Side-chain replacements in a minibinder against an EVE domain-containing protein

The target is an EVE domain-containing protein from Actinomycetes.

Target sequence: MSDAFTVLWTHETCRALRREGRVGEQPPVAFSGVHTSLPAWSSARPGDEVYALHVNRRVAYVVSHMRILSMERQPCCGTPPATWQDPKHPGHDAWEMLGADGCGASPVHVEGTPVRFDQPIPGELLERLTWRNRRGQTRVLKYVQDGLLERSISLQGFYRLTPESADELAALVHANA

Starting binder sequence: SEVRRIMTKEELGKLVARAVKLIARMEANNAPENDIEDVARAAAWVYKLYRAGDIEDPDDQQVEAVIVLRDLVKKFEAQ

Backbone model:
């Protein structure tokens, strides 16, 4: 049984995808992690699923439903984050921004459904979505008010969905395919 | 808040450094996992902004990330 995760694609990324004419393209990468042993960091594996989400005007959308092909980790340089001299713009197009390499980077390479911005998550579903933290505890999405997401940061991260929520998102994507 | 501010790499880095130190303390004190996750989630986003360098005319998500992280750090540092 595969696990499913969500990742948030920022306004910057989504604007780049639109500007670059990439709506309808299959994404090659879901995101890249850097210098992270952040508490809920998942143990995702090839074969697991990722839902790329975007928030616009307090509505969350499913941008792509993806399957992980590989996860790479780059060696950490050992330099503290405040002293690193990363490029200001490590990637110039949307896929480079999402999959940017760096010290300790962990690109998550995928195959996925074509990018689209017209699959909203209904507010009732948004209120029900749950994730599991690294201790296996279920949590709901914070900052949801009357079916609207007041703060998109609630979706920030690469976090494991509960099986129930994964099933609901899969059904949503199937219904709108 | 002031309109059309520049988010400098230095300011973002200082905030992230505070958040990382706080997370370490919260873990050592066995703080609730969901509280640690809230700080870490916000810190990860601000860290990505920090990597980008100075940000002129930040969008609403970028401003939100900084405000939320600052508020969380203040909240949990006081505990």
């Amino acid at each position: 049984m595969s696990d499913a995760f969500t990742v948030l694609w920022t306004h910057e990324t989504c604007r780049a995808l639109r500007r670059e004419g990439r709506v309808g393209e299959q994404p090659p990468v879901a995101f890249s992690g850097v210098h992270t042993s952040l508490p809920a960091w998942s143990s995702a594996r090839p074969g697991d699923e990722v839902y790329a989400l975007h928030v616009n005007r307090r509505v969350a959308y499913v941008v792509s439903h993806m399957r992980i092909l590989s996860m790479e980790r780059q060696p950490c340089c050992g330099t503290p984050p405040a002293t690193w001299q990363d490029p200001k713009h490590p990637g110039h197009d949307a896929w480079e921004m999402l999959g940017a390499d760096g010290c300790g980077a962990s690109p998550v390479h995928v195959e996925g459904t074509p990018v689209r911005f017209d699959q909203p998550i209904p507010g009732e579903l948004l209120e029900r979505l749950t994730w599991r933290n690294r201790r296996g505890q279920t949590r709901v999405l914070k900052y949801v008010q009357d079916g609207l997401l007041e703060r998109s940061i609630s979706l920030q991260g690469f976090y494991r969905l509960t099986p129930e929520s994964a099933d609901e998102l899969a059904a949503l994507v199937h219904a709108n395919a | 808040s002031e309109v059309r501010r520049i988010m400098t790499k230095e300011e973002l880095g200082k905030l992230v450094a505070r958040a990382v130190k706080l997370i370490a303390r919260m873990e050592a004190n066995n703080a609730p996992e969901n509280d640690i996750e809230d700080v870490a989630r916000a810190a990860a986003w601000v860290y990505k902004l920090y990597r980008a360098g100075d940000i002129e005319d930040p969008d609403d998500q970028q401003v939100e990330a900084v405000i939320v992280l600052r508020d969380l750090v203040k909240k949990f540092e006081a505990q």

Nothing here is measured in a lab: every structure and every outcome is a computed prediction.

1. The first step makes two replacements in the binder, E33→R in helix 2 and A65→V in helix 3. The baseline is the starting design, which cannot be placed reliably on the target, so neither old residue has known contacts. Compared with the baseline, the pair produces about equivalent predicted binding. R33 finds no consistent partner and V65 only grazes target I153, so they probably add little to the interface. Neither is kept.

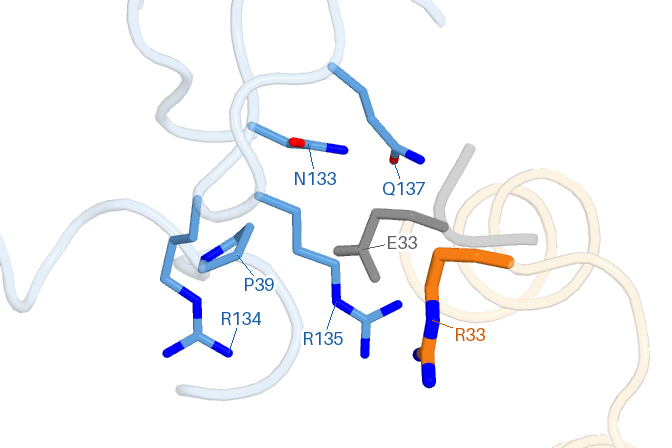
Binder E33→R, with the old side chain in gray, the new one in orange, and target P39, N133, R134, R135 and Q137 in blue. Each close-up shows one of several predicted models, with close polar atoms joined by dashes; the text goes by what most predictions agree on, which may be fewer bonds.

2. E64→L swaps an acid in binder helix 3, its partners unknown, for a hydrophobic side chain. The binder bearing it is predicted to engage the target less tightly than the baseline does. Its placement is also uncertain, so contacts cannot explain the loss. E64 stays.

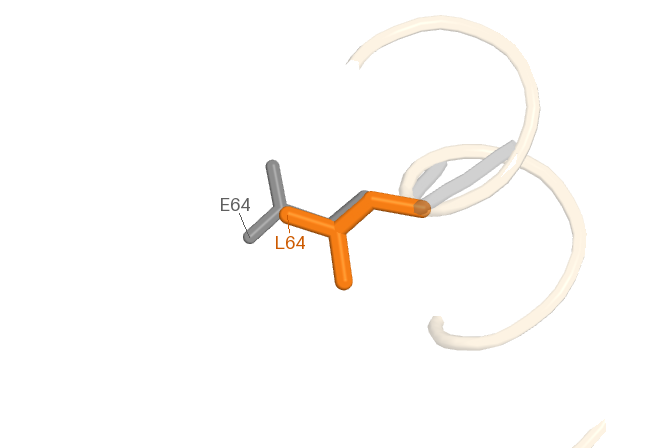
Binder E64→L, with the old binder overlaid on the new pose and no target residue near enough to draw.

3. W45→S trades a large aromatic ring in binder helix 2, with no assignable contacts, for a small hydroxyl side chain. Relative to the baseline, it makes the modelled interaction weaker. No dependable binding mode emerges, though losing so much nonpolar surface is a plausible cost. W45 stays.

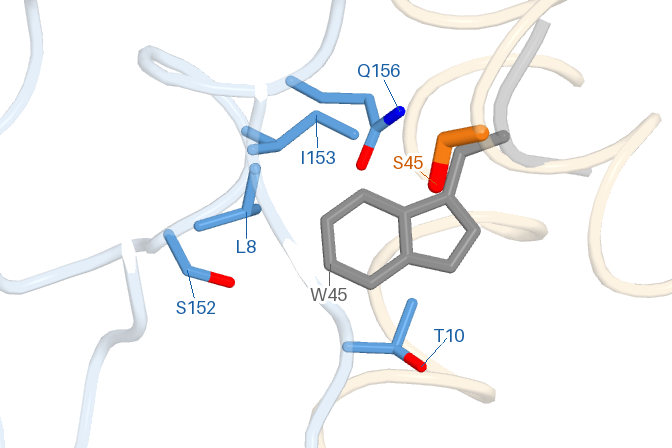
Binder W45→S, shown with target L8, T10, S152, I153 and Q156.

4. Y50→V turns another helix 2 aromatic of the binder, also without defined partners, into a small branched residue. The predicted binding verdict is neutral. V50 makes no lasting contact with the target, which suggests that this position contributes little. The baseline is unchanged.

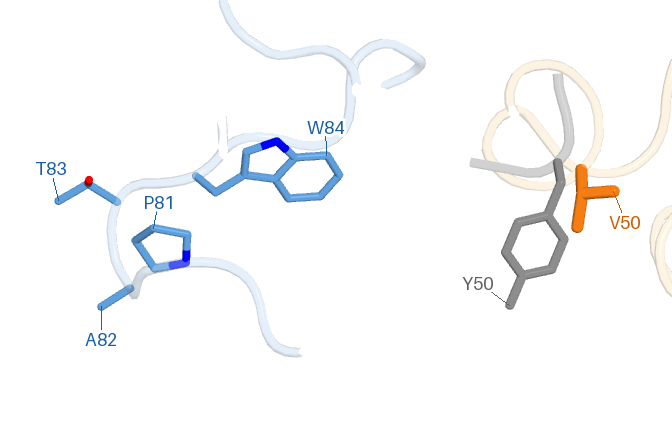
Binder Y50→V, shown with target P81, A82, T83 and W84.

5. V68→I adds one carbon to a side chain in binder helix 3 whose baseline contacts are unresolved. Taken on its own, it appears to disfavor binding in the prediction. The modelled complex is too uncertain to show why, and V68 is retained.

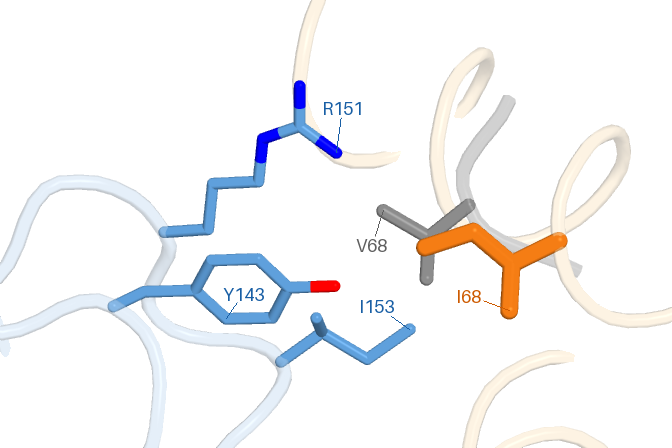
Binder V68→I, shown with target Y143, R151 and I153.

6. This step adds two acids to the binder, A40→E in helix 2 and Q62→D in helix 3, at positions with no established partners. Together they produce computed binding roughly equivalent to the baseline's. E40 forms a salt bridge with target R134, while D62 has no stable contact. A new ion pair evidently need not bring a net gain, and both replacements are dropped.

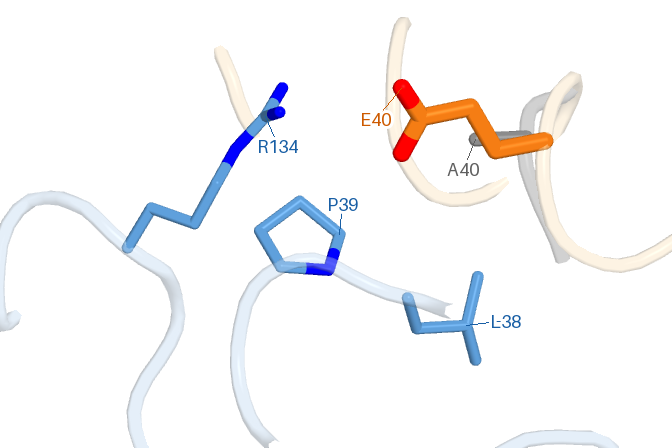
Binder A40→E, shown with target L38, P39 and R134.

7. I36→S makes a hydrophobic position in binder helix 2 small and polar; what the isoleucine touches is unknown. The resulting binder is expected to engage the target less tightly than the baseline does. There is no trustworthy placement to interpret, although serine may support the helix or its packing less well. I36 stays.

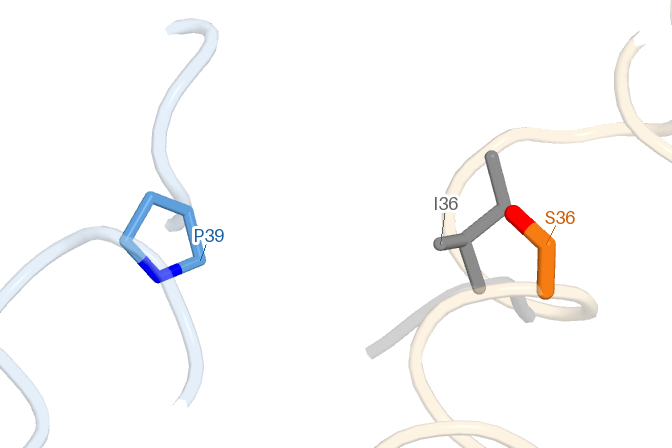
Binder I36→S, shown with target P39.

8. A42→G and Y47→F remove a methyl and a hydroxyl from binder helix 2, where the old contacts are undetermined. Relative to the baseline, they make the predicted interaction neither clearly stronger nor weaker. G42 just brushes target I153, and F47 rests against target V34, P81 and W84. The replacements could each be neutral or could cancel out, and neither is carried forward.

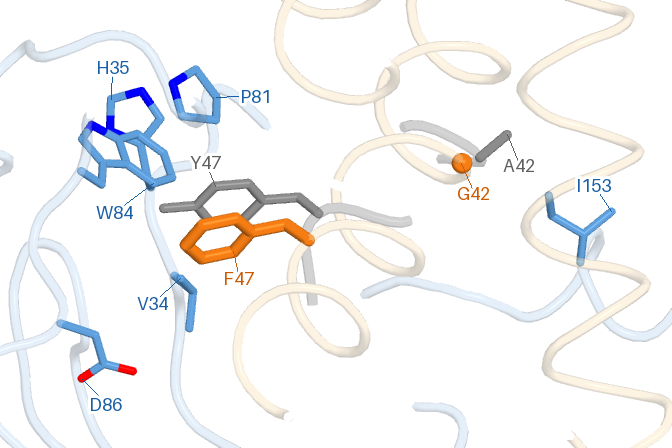
Binder Y47→F and A42→G, shown with target V34, H35, P81, W84, D86 and I153.

9. Q62→D returns by itself in binder helix 3, again with no contacts to read for the glutamine. The computed binding verdict is unfavorable. The binder has no settled position, so the cause is unclear. Since the pair in step 6 is neutral, E40 may offset a cost of D62 there. Q62 stays.

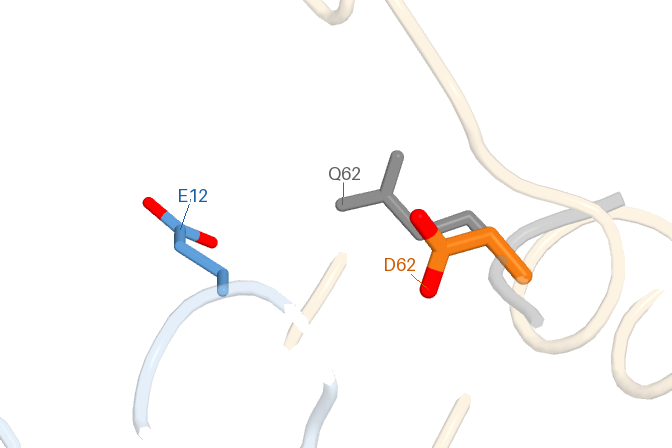
Binder Q62→D, shown with target E12.

10. R41→Q exchanges a positive charge in binder helix 2, with no identifiable partners, for a shorter neutral amide. Taken on its own, it appears to favor binding by a large predicted margin. The binder now has a defined placement, with Q41 hydrogen bonding to the backbone of target I153, S154 and Q156 and lying against S154 and Q156. An amide can both donate and accept hydrogen bonds, which likely suits this stretch of backbone. Arginine may be too long for the site, and may be repelled by nearby target R139. This design becomes the baseline.

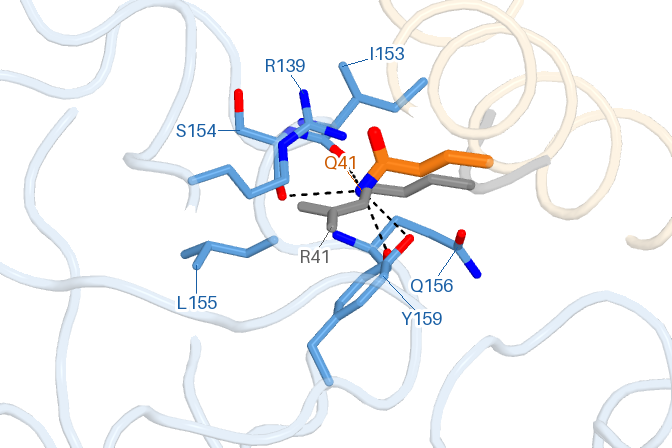
Binder R41→Q, shown with target R139, I153, S154, L155, Q156 and Y159.

11. A52→R puts a long, positive side chain in binder helix 2, where alanine has no regular contact with the target. Compared with the baseline, it produces tighter predicted binding. R52 forms a salt bridge with target E12 and leans on target W84 and P87, while binder R51 also gains contact with W84. Arginine probably helps by reaching an acid that alanine cannot, while laying its long stem against nonpolar surface. R52 joins Q41 in the baseline.

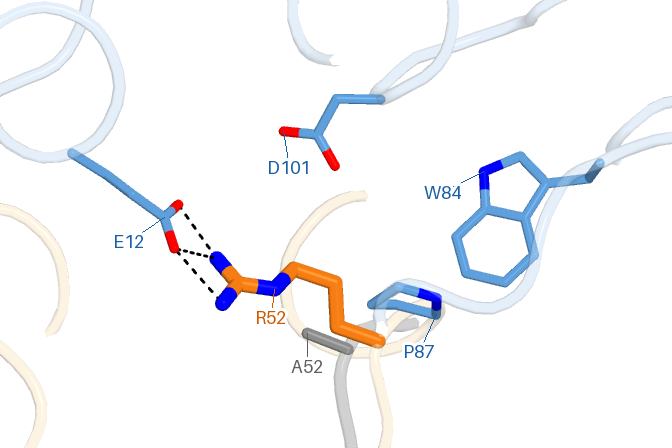
Binder A52→R, shown with target E12, W84, P87 and D101.

12. E37→D shortens an acid in binder helix 2 that sits against target N133 and forms a salt bridge with target R139. The binder bearing it is modelled to engage the target less tightly than the baseline does. D37 pairs with both R134 and R139 of the target but gives up the N133 contact. Meanwhile, binder E27 loses its salt bridge to R134, and binder E33 no longer rests against that arginine. The shorter acid seems to recruit R134 at its neighbors' expense, so a local gain can hide a wider loss. E37 stays.

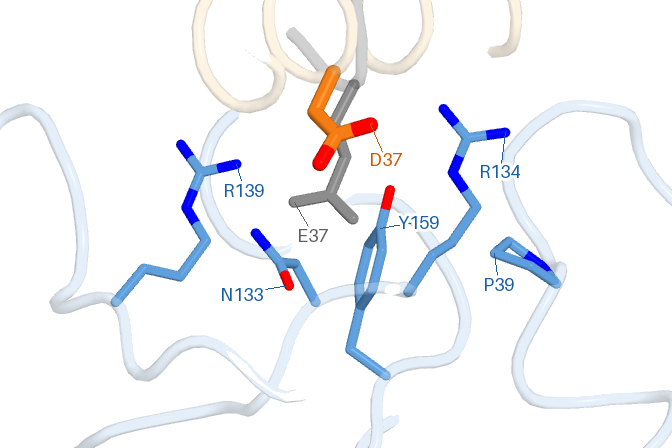
Binder E37→D, shown with target P39, N133, R134, R139 and Y159.

13. Q61→E and E64→D come together in binder helix 3. Q61 lies against target T10 and H11 and hydrogen bonds to the H11 backbone and to S152. E64 touches target R151 and hydrogen bonds to S152 and to the backbone of S152 and I153. Relative to the baseline, the pair makes the predicted interaction stronger. E61 keeps the glutamine's contacts and adds packing against S152. D64 gives up the hydrogen bonds but stays against R151, now with a salt bridge. The closer fit, the ion pair or both may be responsible, since neither replacement is tested alone. Both enter the baseline.

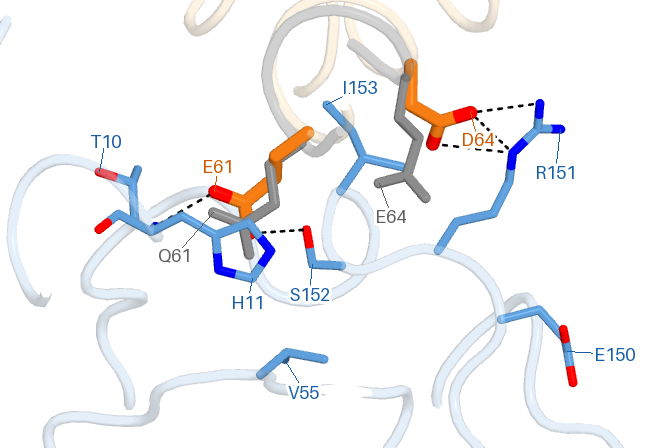
Binder Q61→E and E64→D, shown with target residues including T10, H11, R151, S152 and I153.

14. R52→L puts leucine in place of the binder's helix 2 arginine that pairs with target E12 and rests on target W84. The predicted binding verdict is unfavorable. L52 makes neither contact and only skims target D86. Elsewhere, binder D59 gains contact with target H11, but binder K48 and E61 lose their packing against target D101 and T10, respectively. With both alanine and leucine behind arginine, this position seems to need reach and positive charge more than nonpolar bulk. R52 is retained.

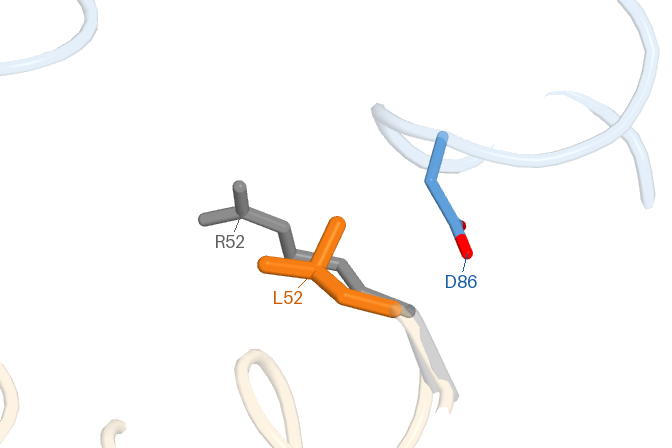
Binder R52→L, shown with target D86 and with the old binder overlaid on the new pose.

15. D38→A removes a carboxylate from binder helix 2, where the aspartate forms salt bridges with target R139 and K142 and also presses against K142. Taken on its own, it appears to disfavor binding severely in the prediction. The binder can no longer be placed reliably. D38 is probably an anchor, tying helix 2 to these basic residues in a way that a methyl group cannot. It stays in the baseline.

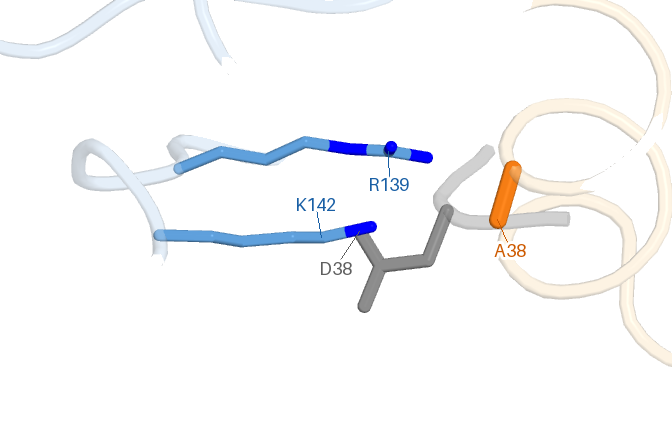
Binder D38→A, shown with target R139 and K142.

16. V68→M lengthens a side chain in binder helix 3 that nestles against target R151 and I153. Compared with the baseline, it produces looser computed binding. M68 keeps those contacts and also reaches target Y143. However, binder N34 loses its hydrogen bond to target N133 and its contact with target R139, and binder D38 loses its R139 salt bridge. The extra bulk may shift the binder enough to disturb helix 2. That would fit the loss with isoleucine in step 5, although that step uses a different baseline. V68 stays.

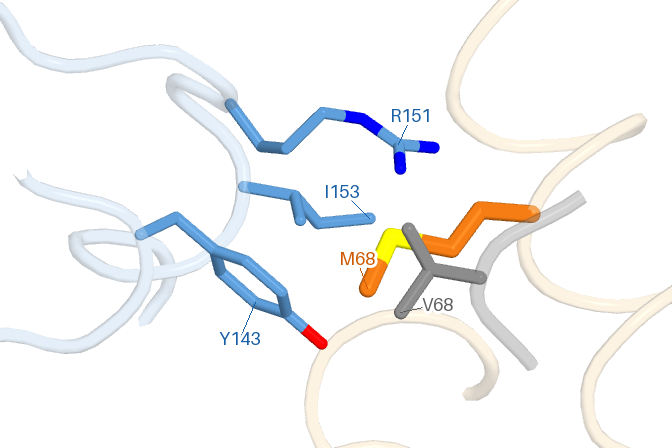
Binder V68→M, shown with target Y143, R151 and I153.

The best design overall is the baseline set in step 13, carrying R41→Q, A52→R, Q61→E and E64→D. Its predicted binding is far better than the starting design's, and its interface is modelled with confidence.

Final binder sequence: SEVRRIMTKEELGKLVARAVKLIARMEANNAPENDIEDVAQAAAWVYKLYRRGDIEDPDDEQVDAVIVLRDLVKKFEAQ

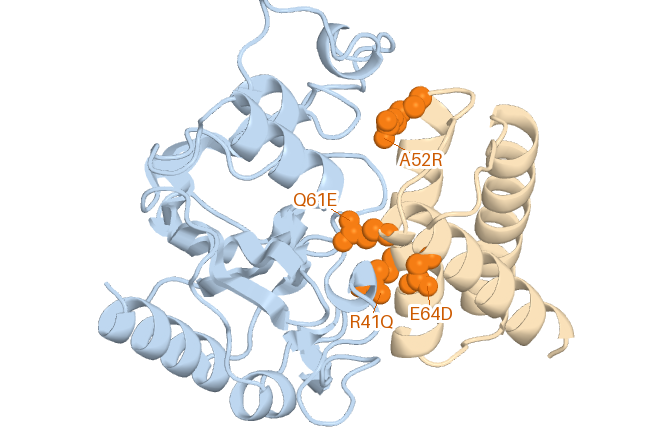
The whole final complex, with the target in pale blue, the binder in pale orange and the side chains that differ from the start as orange spheres.

For this target, the predictions favor a binder whose helix 2 carries most of the interface. The largest gain comes from a neutral amide at binder position 41, which hydrogen bonds to the target backbone at I153, S154 and Q156. Beside it, the target's basic patch of R134, R135, R139 and K142 calls for acids: binder E27 in helix 1, E33, a full-length glutamate at 37, and the aspartate at 38. Binder W45 supplies a broad aromatic surface against target L8, T10, I153 and Q156. Further along the helix the charge preference reverses, with binder K48 meeting target D101, and binder R52 reaching target E12 and W84.

On binder helix 3, the predictions favor E61 and D64 as a pair, set against target T10, H11, S152 and R151, along with a compact valine at 68. They argue against arginine at binder position 41, alanine at 38, a shorter acid at 37, alanine or leucine at 52, and extra bulk at 68. With less structural support, they also disfavor serine at 36 or 45, leucine at 64, and aspartate introduced alone at 62. Above all, they favor keeping the polar network of helix 2 intact over adding a contact at its expense.